# Substitutions in a minibinder against a Leptospira anti-anti-sigma factor

The target is an anti-anti-sigma factor from Leptospira: MVFNEKVYISLKLNDLTLEHEEFRIFLNSFLEKNPTCIVLDFSDIEVISSVSLGVLVSFANRVRSLGINVETVNVSNRLKQILKLVSLDRVFGTL

The starting minibinder, the first parent sequence, is: MEKKEIKNFVYDIALYFKEYVEKTGDEKDKDNLRDQIKVMEKYERELGIDFTDLIKESKEALN

The predicted pose of the binder on its target:
Amino acid sequence: MVFNEKVYISLKLNDLTLEHEEFRIFLNSFLEKNPTCIVLDFSDIEVISSVSLGVLVSFANRVRSLGINVETVNVSNRLKQILKLVSLDRVFGTL
Amino acid sequence: MEKKEIKNFVYDIALYFKEYVEKTGDEKDKDNLRDQIKVMEKYERELGIDFTDLIKESKEALN
Repeated sequence: MVFNEKVYISLKLNDLTLEHEEFRIFLNSFLEKNPTCIVLDFSDIEVISSVSLGVLVSFANRVRSLGINVETVNVSNRLKQILKLVSLDRVFGTL
Repeated sequence: MEKKEIKNFVYDIALYFKEYVEKTGDEKDKDNLRDQIKVMEKYERELGIDFTDLIKESKEALN
């Protein structure tokens, strides 16, 4: 039996100020809910450090390798432009 | 973004993936690193930013 559960991760500025290992642990804790889909919600985020972005990309890759869908919502135009500059826009799906 | 800001941001992203590939060897992480090598090469070509050492190290990490 397959459970259809979307788990939303609302990214907050405080989360992005964590050290990268703490941020990775925070993100991975949502996998304990056995999601079928992880939704990354960027509604509170207009800027992101390079390290935090790397952590998020690595998280998305791991989640997909486990057979879990990854979606993104509420990505600002500014953040979309940054992602395109470094060719990471495809990692988060259609933006 | 200014040339210096592009240099620093691209460098830090590529370095992060290089080090993560060295730690994990995961094929998806290697794909991300291959993409960042292309980004570095693009900005070398378009803006003259020197990424020579990091490109070399990144290619070595893919082996």

Every structure and every effect on binding described here is computed, not measured.

Round 1. The substitution Y20H replaces a tyrosine in the binder's first helix that rests against target R24. The predicted result is essentially no change from the parent sequence, which is kept. Histidine only grazes target S58, while binder D12 gains a hydrogen bond to target S50. Either the tyrosine contact contributes little or the new bond offsets its loss.

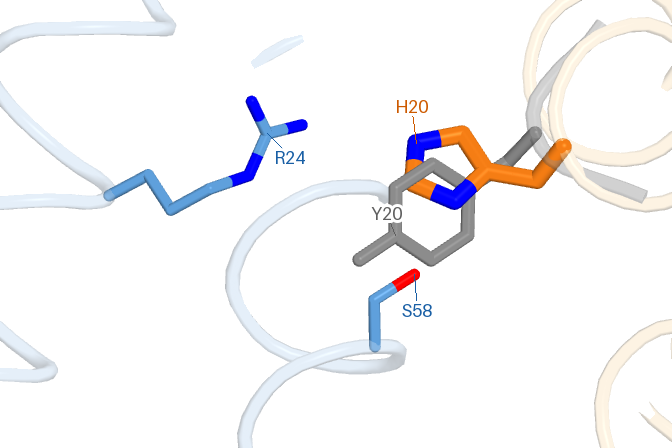
Y20H is shown with the old side chain in gray, the new one in orange, and target R24 and S58 in blue. In every panel, a dashed line is a polar contact in that particular model; a bond that most other predictions lack is treated as absent in the text.

Round 2. D12L and Q36T alter a first-helix aspartate that brushes target S50 and a second-helix glutamine that hydrogen-bonds to the backbone of target V86. This variant is predicted to be a weaker binder than the parent sequence and is set aside. It cannot be placed reliably on the target. Threonine may be too short to reach V86, but either substitution could be responsible.

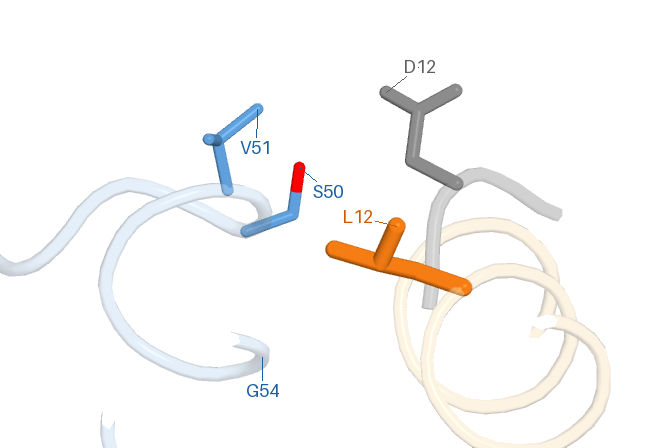
D12L is shown with target S50, V51 and G54.

Round 3. V10I enlarges a first-helix valine in faint contact with target V86, and Q36D replaces the glutamine bonded to that residue's backbone. The predicted grip on the target loosens, and the parent sequence stays. The new contacts are uncertain. A short, charged aspartate may suit the nonpolar surroundings of V86 poorly, though its effect cannot be separated from that of V10I.

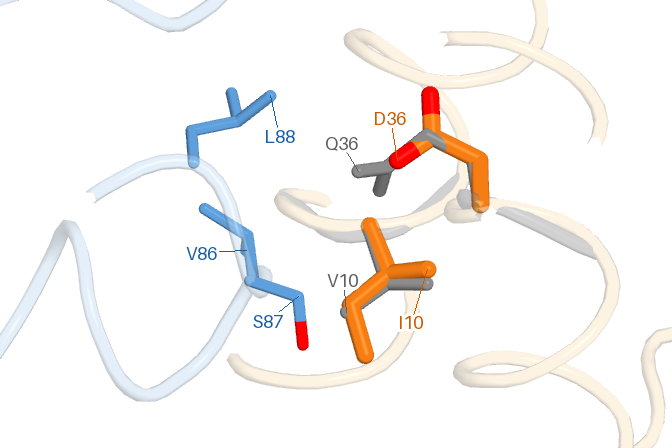
Q36D and V10I are laid onto the parent's pose, beside target V86, S87 and L88.

Round 4. K23G removes a first-helix lysine that forms a salt bridge with target E21, and K28A trims a second-helix lysine lying against target N61. The prediction shows little change from the parent sequence, so neither is kept. Glycine has no stable target contact, alanine just reaches N61, and binder D29 gains a hydrogen bond to target S58. The salt bridge appears dispensable in this setting.

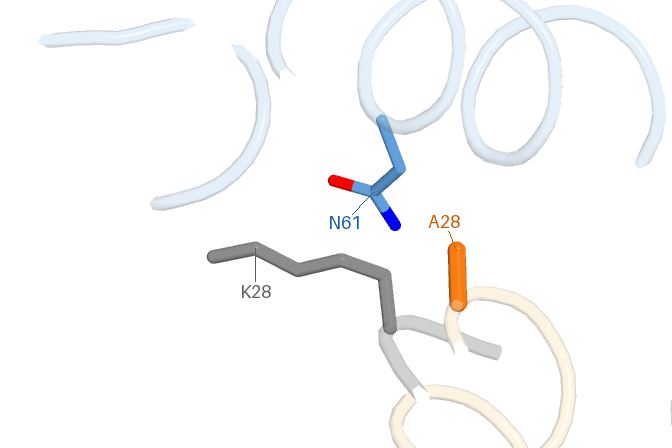
K28A is shown beside target N61.

Round 5. M1V changes the binder's N-terminal loop residue, which leans on target L85, while K23L replaces the salt-bridge partner of target E21. The variant is expected to bind more weakly than the parent sequence and is dropped. No dependable bound arrangement emerges. Since losing the bridge is tolerated in round 4, the shorter side chain at position 1 or the leucine itself is a likelier cause.

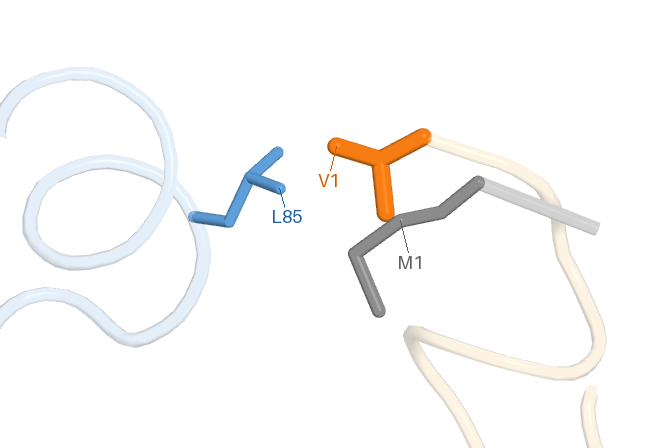
M1V is shown beside target L85.

Round 6. F9D replaces a first-helix phenylalanine nestled among target S49, S50, L53, I82 and V86, and V39I enlarges a second-helix valine that also meets V86. The modelled grip loosens, and both are discarded. The variant's position on the target is unresolved. Burying a carboxylate in place of an aromatic ring is probably costly, because it must shed water, although V39I may contribute too.

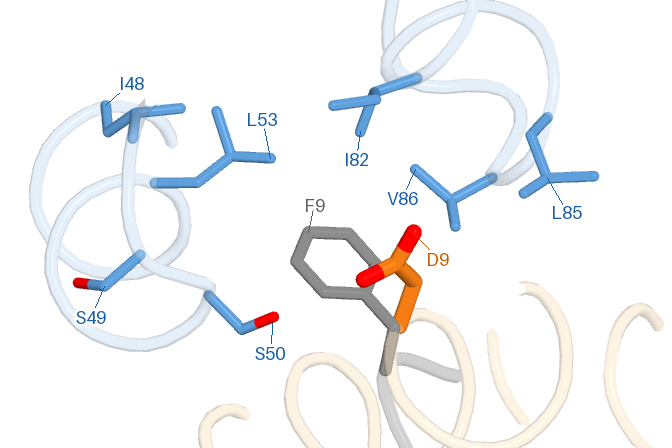
F9D is shown among target I48, S49, S50, L53, I82, L85 and V86.

Round 7. Y20E and Q36M replace the tyrosine against target R24 and the glutamine bonded to the backbone of target V86. The computed outcome is about level with the parent sequence, which stands. Glutamate forms a salt bridge with R24, while methionine only skims V86. A gain may be cancelling a loss, or both effects may be small; in this pairing, the glutamine's hydrogen bond is not essential.

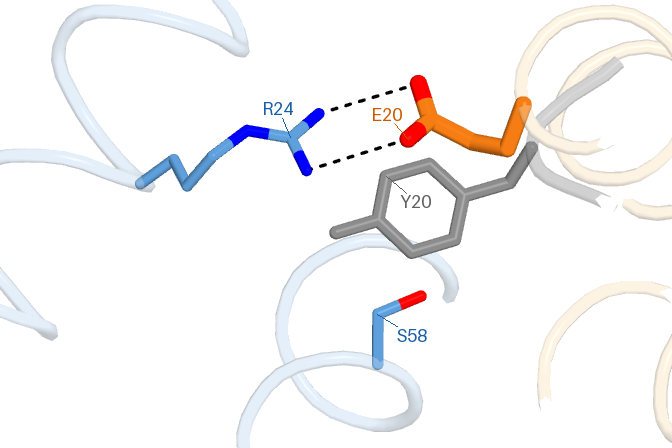
Y20E is shown with target R24 and S58.

Round 8. K4R exchanges a first-helix lysine that has no lasting contact with the target. The variant is predicted to bind much as the parent sequence does and is not adopted. Arginine likewise stays clear of the target, so keeping the same charge away from the interface probably matters little.

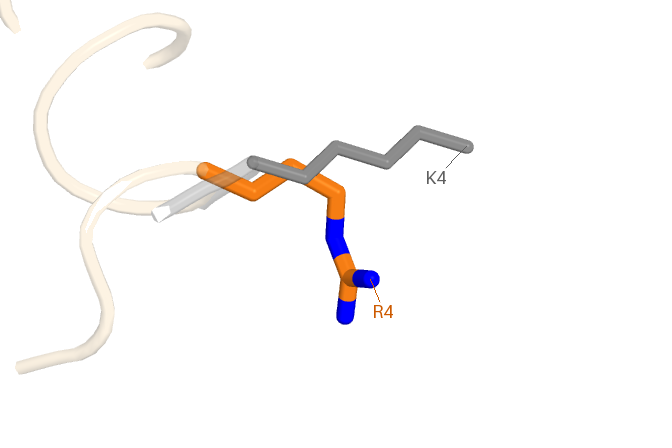
K4R is shown with no target residue near enough to draw.

Round 9. Y16F and F17W change neighbors in the first helix: Y16 hydrogen-bonds to target R24 and covers target G54 and V55, while F17 meets target V57. The predicted grip slackens, and the parent sequence is retained. With no trustworthy model of the complex, the cause stays open. Tryptophan may be too bulky, or the tyrosine hydroxyl may be missed when nothing replaces its bond to R24.

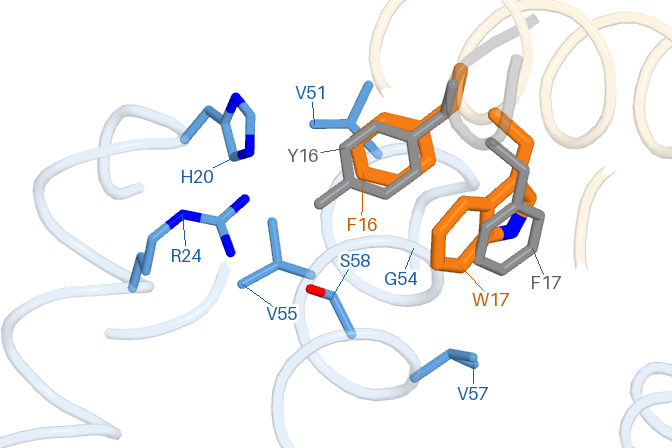
Y16F and F17W are shown with target H20, R24, V51, G54, V55, V57 and S58.

Round 10. D35N neutralizes a second-helix aspartate that makes no consistent target contact. The prediction is no appreciable change from the parent sequence, so aspartate remains. Asparagine lightly touches target V86, S87 and L88, apparently too loosely to add much.

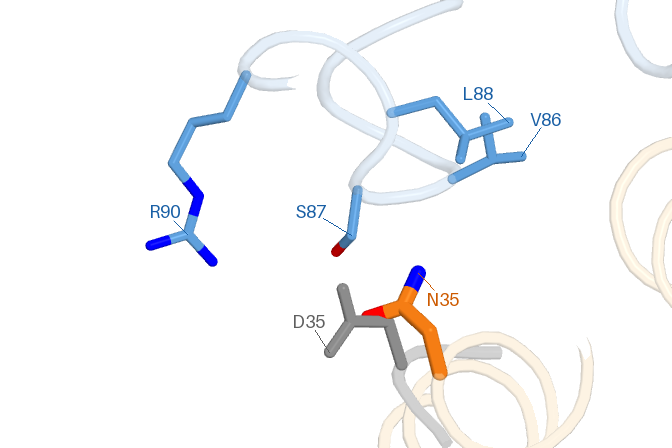
D35N is shown with target V86, S87, L88 and R90.

Round 11. Y16F and Y20E together replace the tyrosines that meet target R24, the first through a hydrogen bond and the second through packing. This variant is predicted to be a stronger binder and becomes the parent sequence. Binder F16 still covers target G54 and V55, and E20 forms a salt bridge with R24. Plausibly, glutamate satisfies the arginine and makes the hydroxyl unnecessary. Neither substitution brings a gain with its earlier partner, so the credit belongs to the pair.

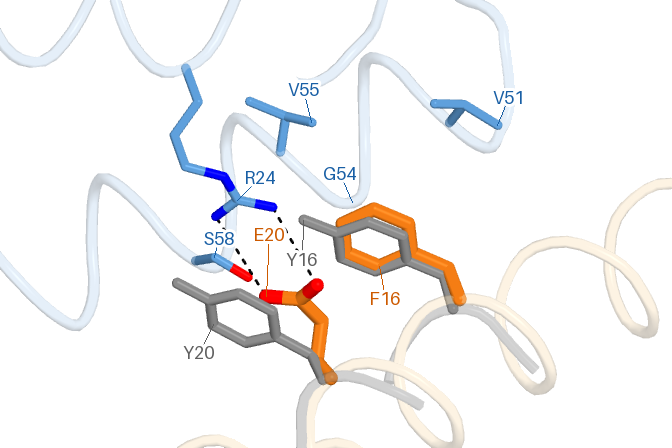
Y16F and Y20E are shown with target R24, V51, G54, V55 and S58.

Round 12. F9D removes the ring seated among target S49, S50, L53, I82 and V86, while F16Y restores a hydroxyl to the ring over target G54 and V55. The modelled grip loosens sharply, and neither is kept. The binder again lacks a reliable placement. As in round 6, aspartate at position 9 is the main suspect, though F16Y also undoes part of the preceding round.

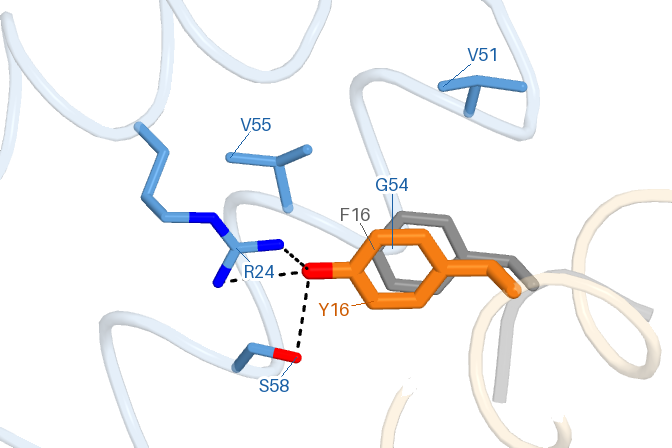
F16Y is shown with target R24, V51, G54, V55 and S58.

Round 13. D29L replaces a second-helix aspartate in marginal contact with target S58. The result is a predicted improvement on the parent sequence and is carried forward. Leucine only brushes target S58 and N61, so direct contacts explain little. Binder K23 no longer sits near the similarly charged target R24, which may relieve repulsion, and removing a carboxylate from the edge of the interface may also help.

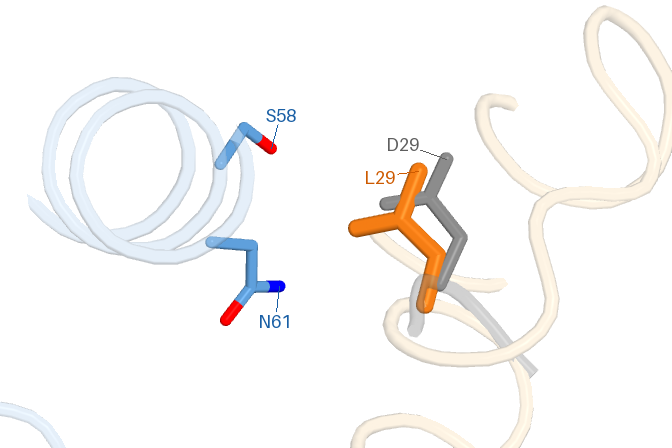
D29L is shown with target S58 and N61.

Round 14. K28T shortens the lysine lying along target N61. The variant is computed to be a weaker binder than the parent sequence, so lysine stays. Threonine still rests on N61, and the contacts do not explain the decline. Because alanine is tolerated in round 4, albeit in another background, the cause may be threonine's β-branched shape, which suits helices poorly.

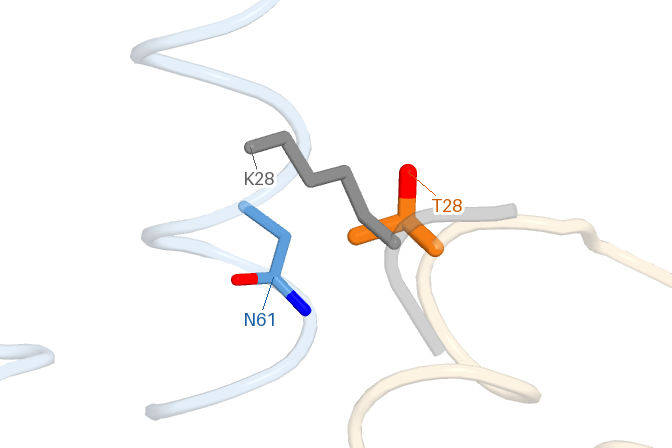
K28T is shown beside target N61.

Round 15. F16T removes the ring covering target G54 and V55, and N32H replaces a second-helix asparagine that hydrogen-bonds to target N61. The predicted grip loosens greatly, and the pair is rejected. Threonine lies against target V57 and S58 instead, and histidine grazes target V91. Binder F9 trades target V86 for I48, binder D12 engages target S50 as I13 leaves it, and binder K28 loses N61. The binder seems to shift as a whole, perhaps because the ring, the hydrogen bond or both hold it in register.

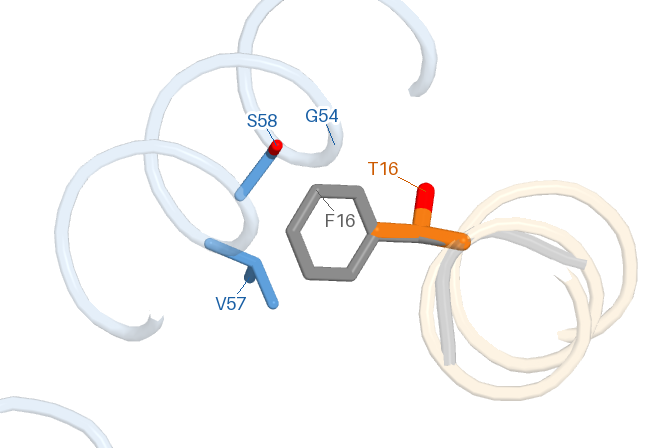
F16T is shown with target G54, V57 and S58, with the parent binder laid onto the variant's pose.

Round 16. I6L and I13L change two first-helix isoleucines: I6 has no persistent target contact, and I13 sits against target S50 and L53. The prediction is a large improvement on the parent sequence, and both are carried forward. Binder L6 now reaches target L85, while L13 keeps S50 and meets target V86 in place of L53. Leucine branches farther from the backbone and favors helices, so it may improve both fit and helix stability. The share due to each substitution is unknown.

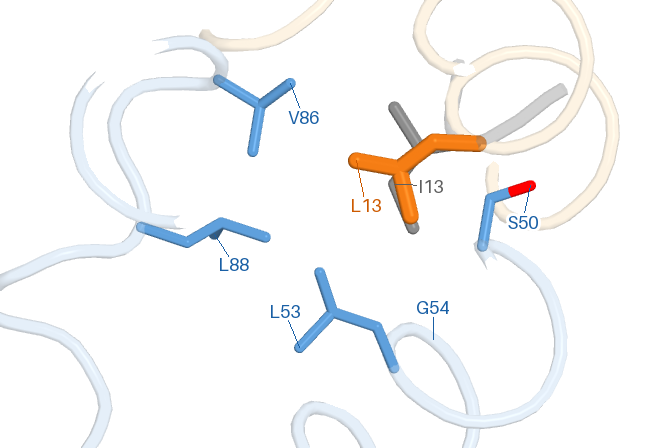
I13L is shown with target S50, L53, G54, V86 and L88.

Round 17. N32L puts a nonpolar side chain in place of the asparagine bonded to target N61. This variant is expected to bind more weakly than the parent sequence and is not kept. Leucine settles against target V57, but binder M1, K28 and L29 lose their packing with target L85, N61 and S58, respectively. The amide's hydrogen bond probably helps position the binder in a way that a hydrophobic contact cannot.

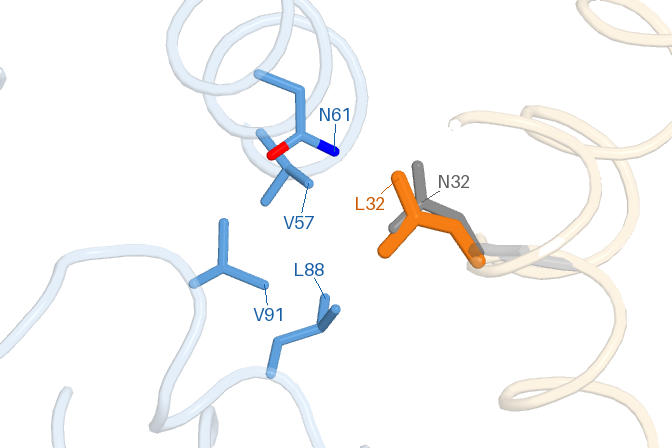
N32L is shown with target V57, N61, L88 and V91.

Round 18. F17Y adds a hydroxyl to the ring against target G54 and V57, and L29H replaces the leucine that now rests on target S58. The computed grip loosens markedly, leaving the parent sequence in place. Tyrosine makes only glancing contact with target G54, V57, S58 and L88. Histidine hydrogen-bonds to S58, but binder N32 loses its bond to target N61. The new polar contact apparently fails to repay these losses, and either substitution could be at fault.

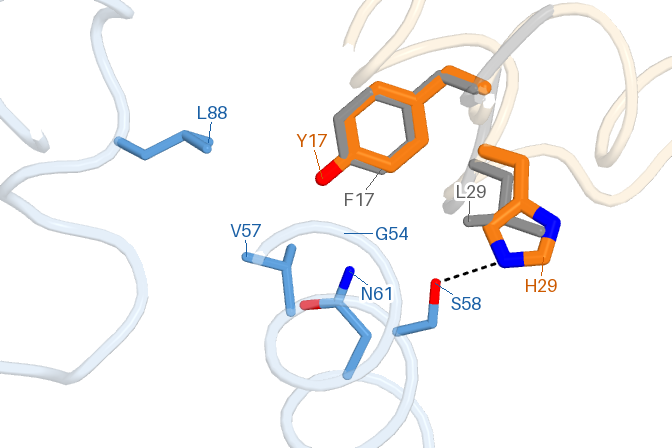
F17Y and L29H are shown with target G54, V57, S58, N61 and L88.

Round 19. F9Y extends the ring among target S49, S50, L53, I82 and V86, while F16N replaces the ring over target G54 and V55. The outcome is a predicted regression from the parent sequence, and neither is adopted. Tyrosine keeps most of its neighbors, losing L53 but contacting target I48 and hydrogen-bonding to its backbone, and binder L13 gains target L88. Asparagine scarcely reaches target H20, G54 and V55. Lost packing at position 16 seems the likelier cause, though F9Y is never tested alone.

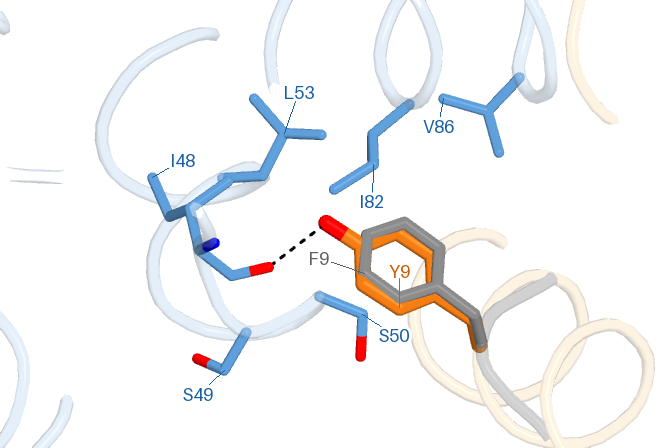
F9Y is shown among target I48, S49, S50, L53, I82 and V86.

The best design of the series comes from round 16 and is predicted to bind far better than the start, with a confidently modelled interface. It carries I6L, I13L, Y16F, Y20E and D29L: MEKKELKNFVYDLALFFKEEVEKTGDEKLKDNLRDQIKVMEKYERELGIDFTDLIKESKEALN

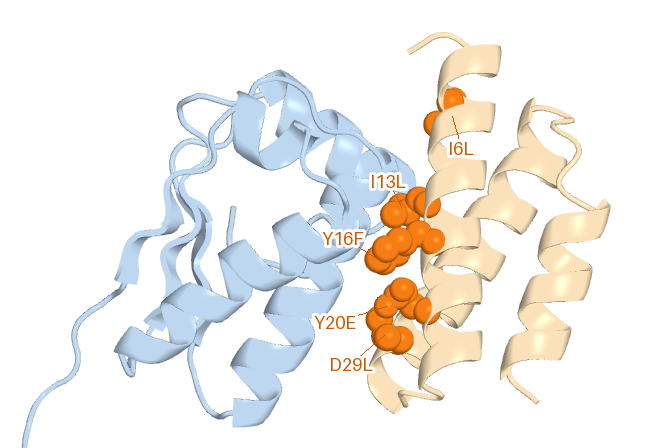
The final complex is shown with the target in pale blue, the binder in pale orange, and side chains that differ from the start as orange spheres.

Against this target, the predictions favor a largely nonpolar face on the binder's first helix. Phenylalanine at position 9 fills the site around target L53, I82 and V86, and phenylalanines at 16 and 17 cover target G54, V55 and V57, where glycine's lack of a side chain plausibly leaves room for flat rings. Leucines at 6 and 13, taken together, are strongly preferred to isoleucines, and they join binder M1 and V39 around target L85 and V86.

Around that face, the predictions favor a few well-placed polar groups: glutamate at 20 opposite target R24, in combination with F16, and asparagine at 32 bonded to target N61. Binder Q36 and Y43 bond to the backbone of target V86 and L85, although the former is replaceable in one pairing and the latter is untested. Position 29 does better with leucine than aspartate, and position 28 with lysine than threonine, whereas conservative changes at 4 and 35 make little difference.

The predictions disfavor leucine at 32 and, on the evidence of paired substitutions only, aspartate at 9, small polar residues at 16, larger rings at 17, and threonine or aspartate at 36. They give little reason to add a new contact at the expense of the aromatic packing or the hydrogen bond to target N61.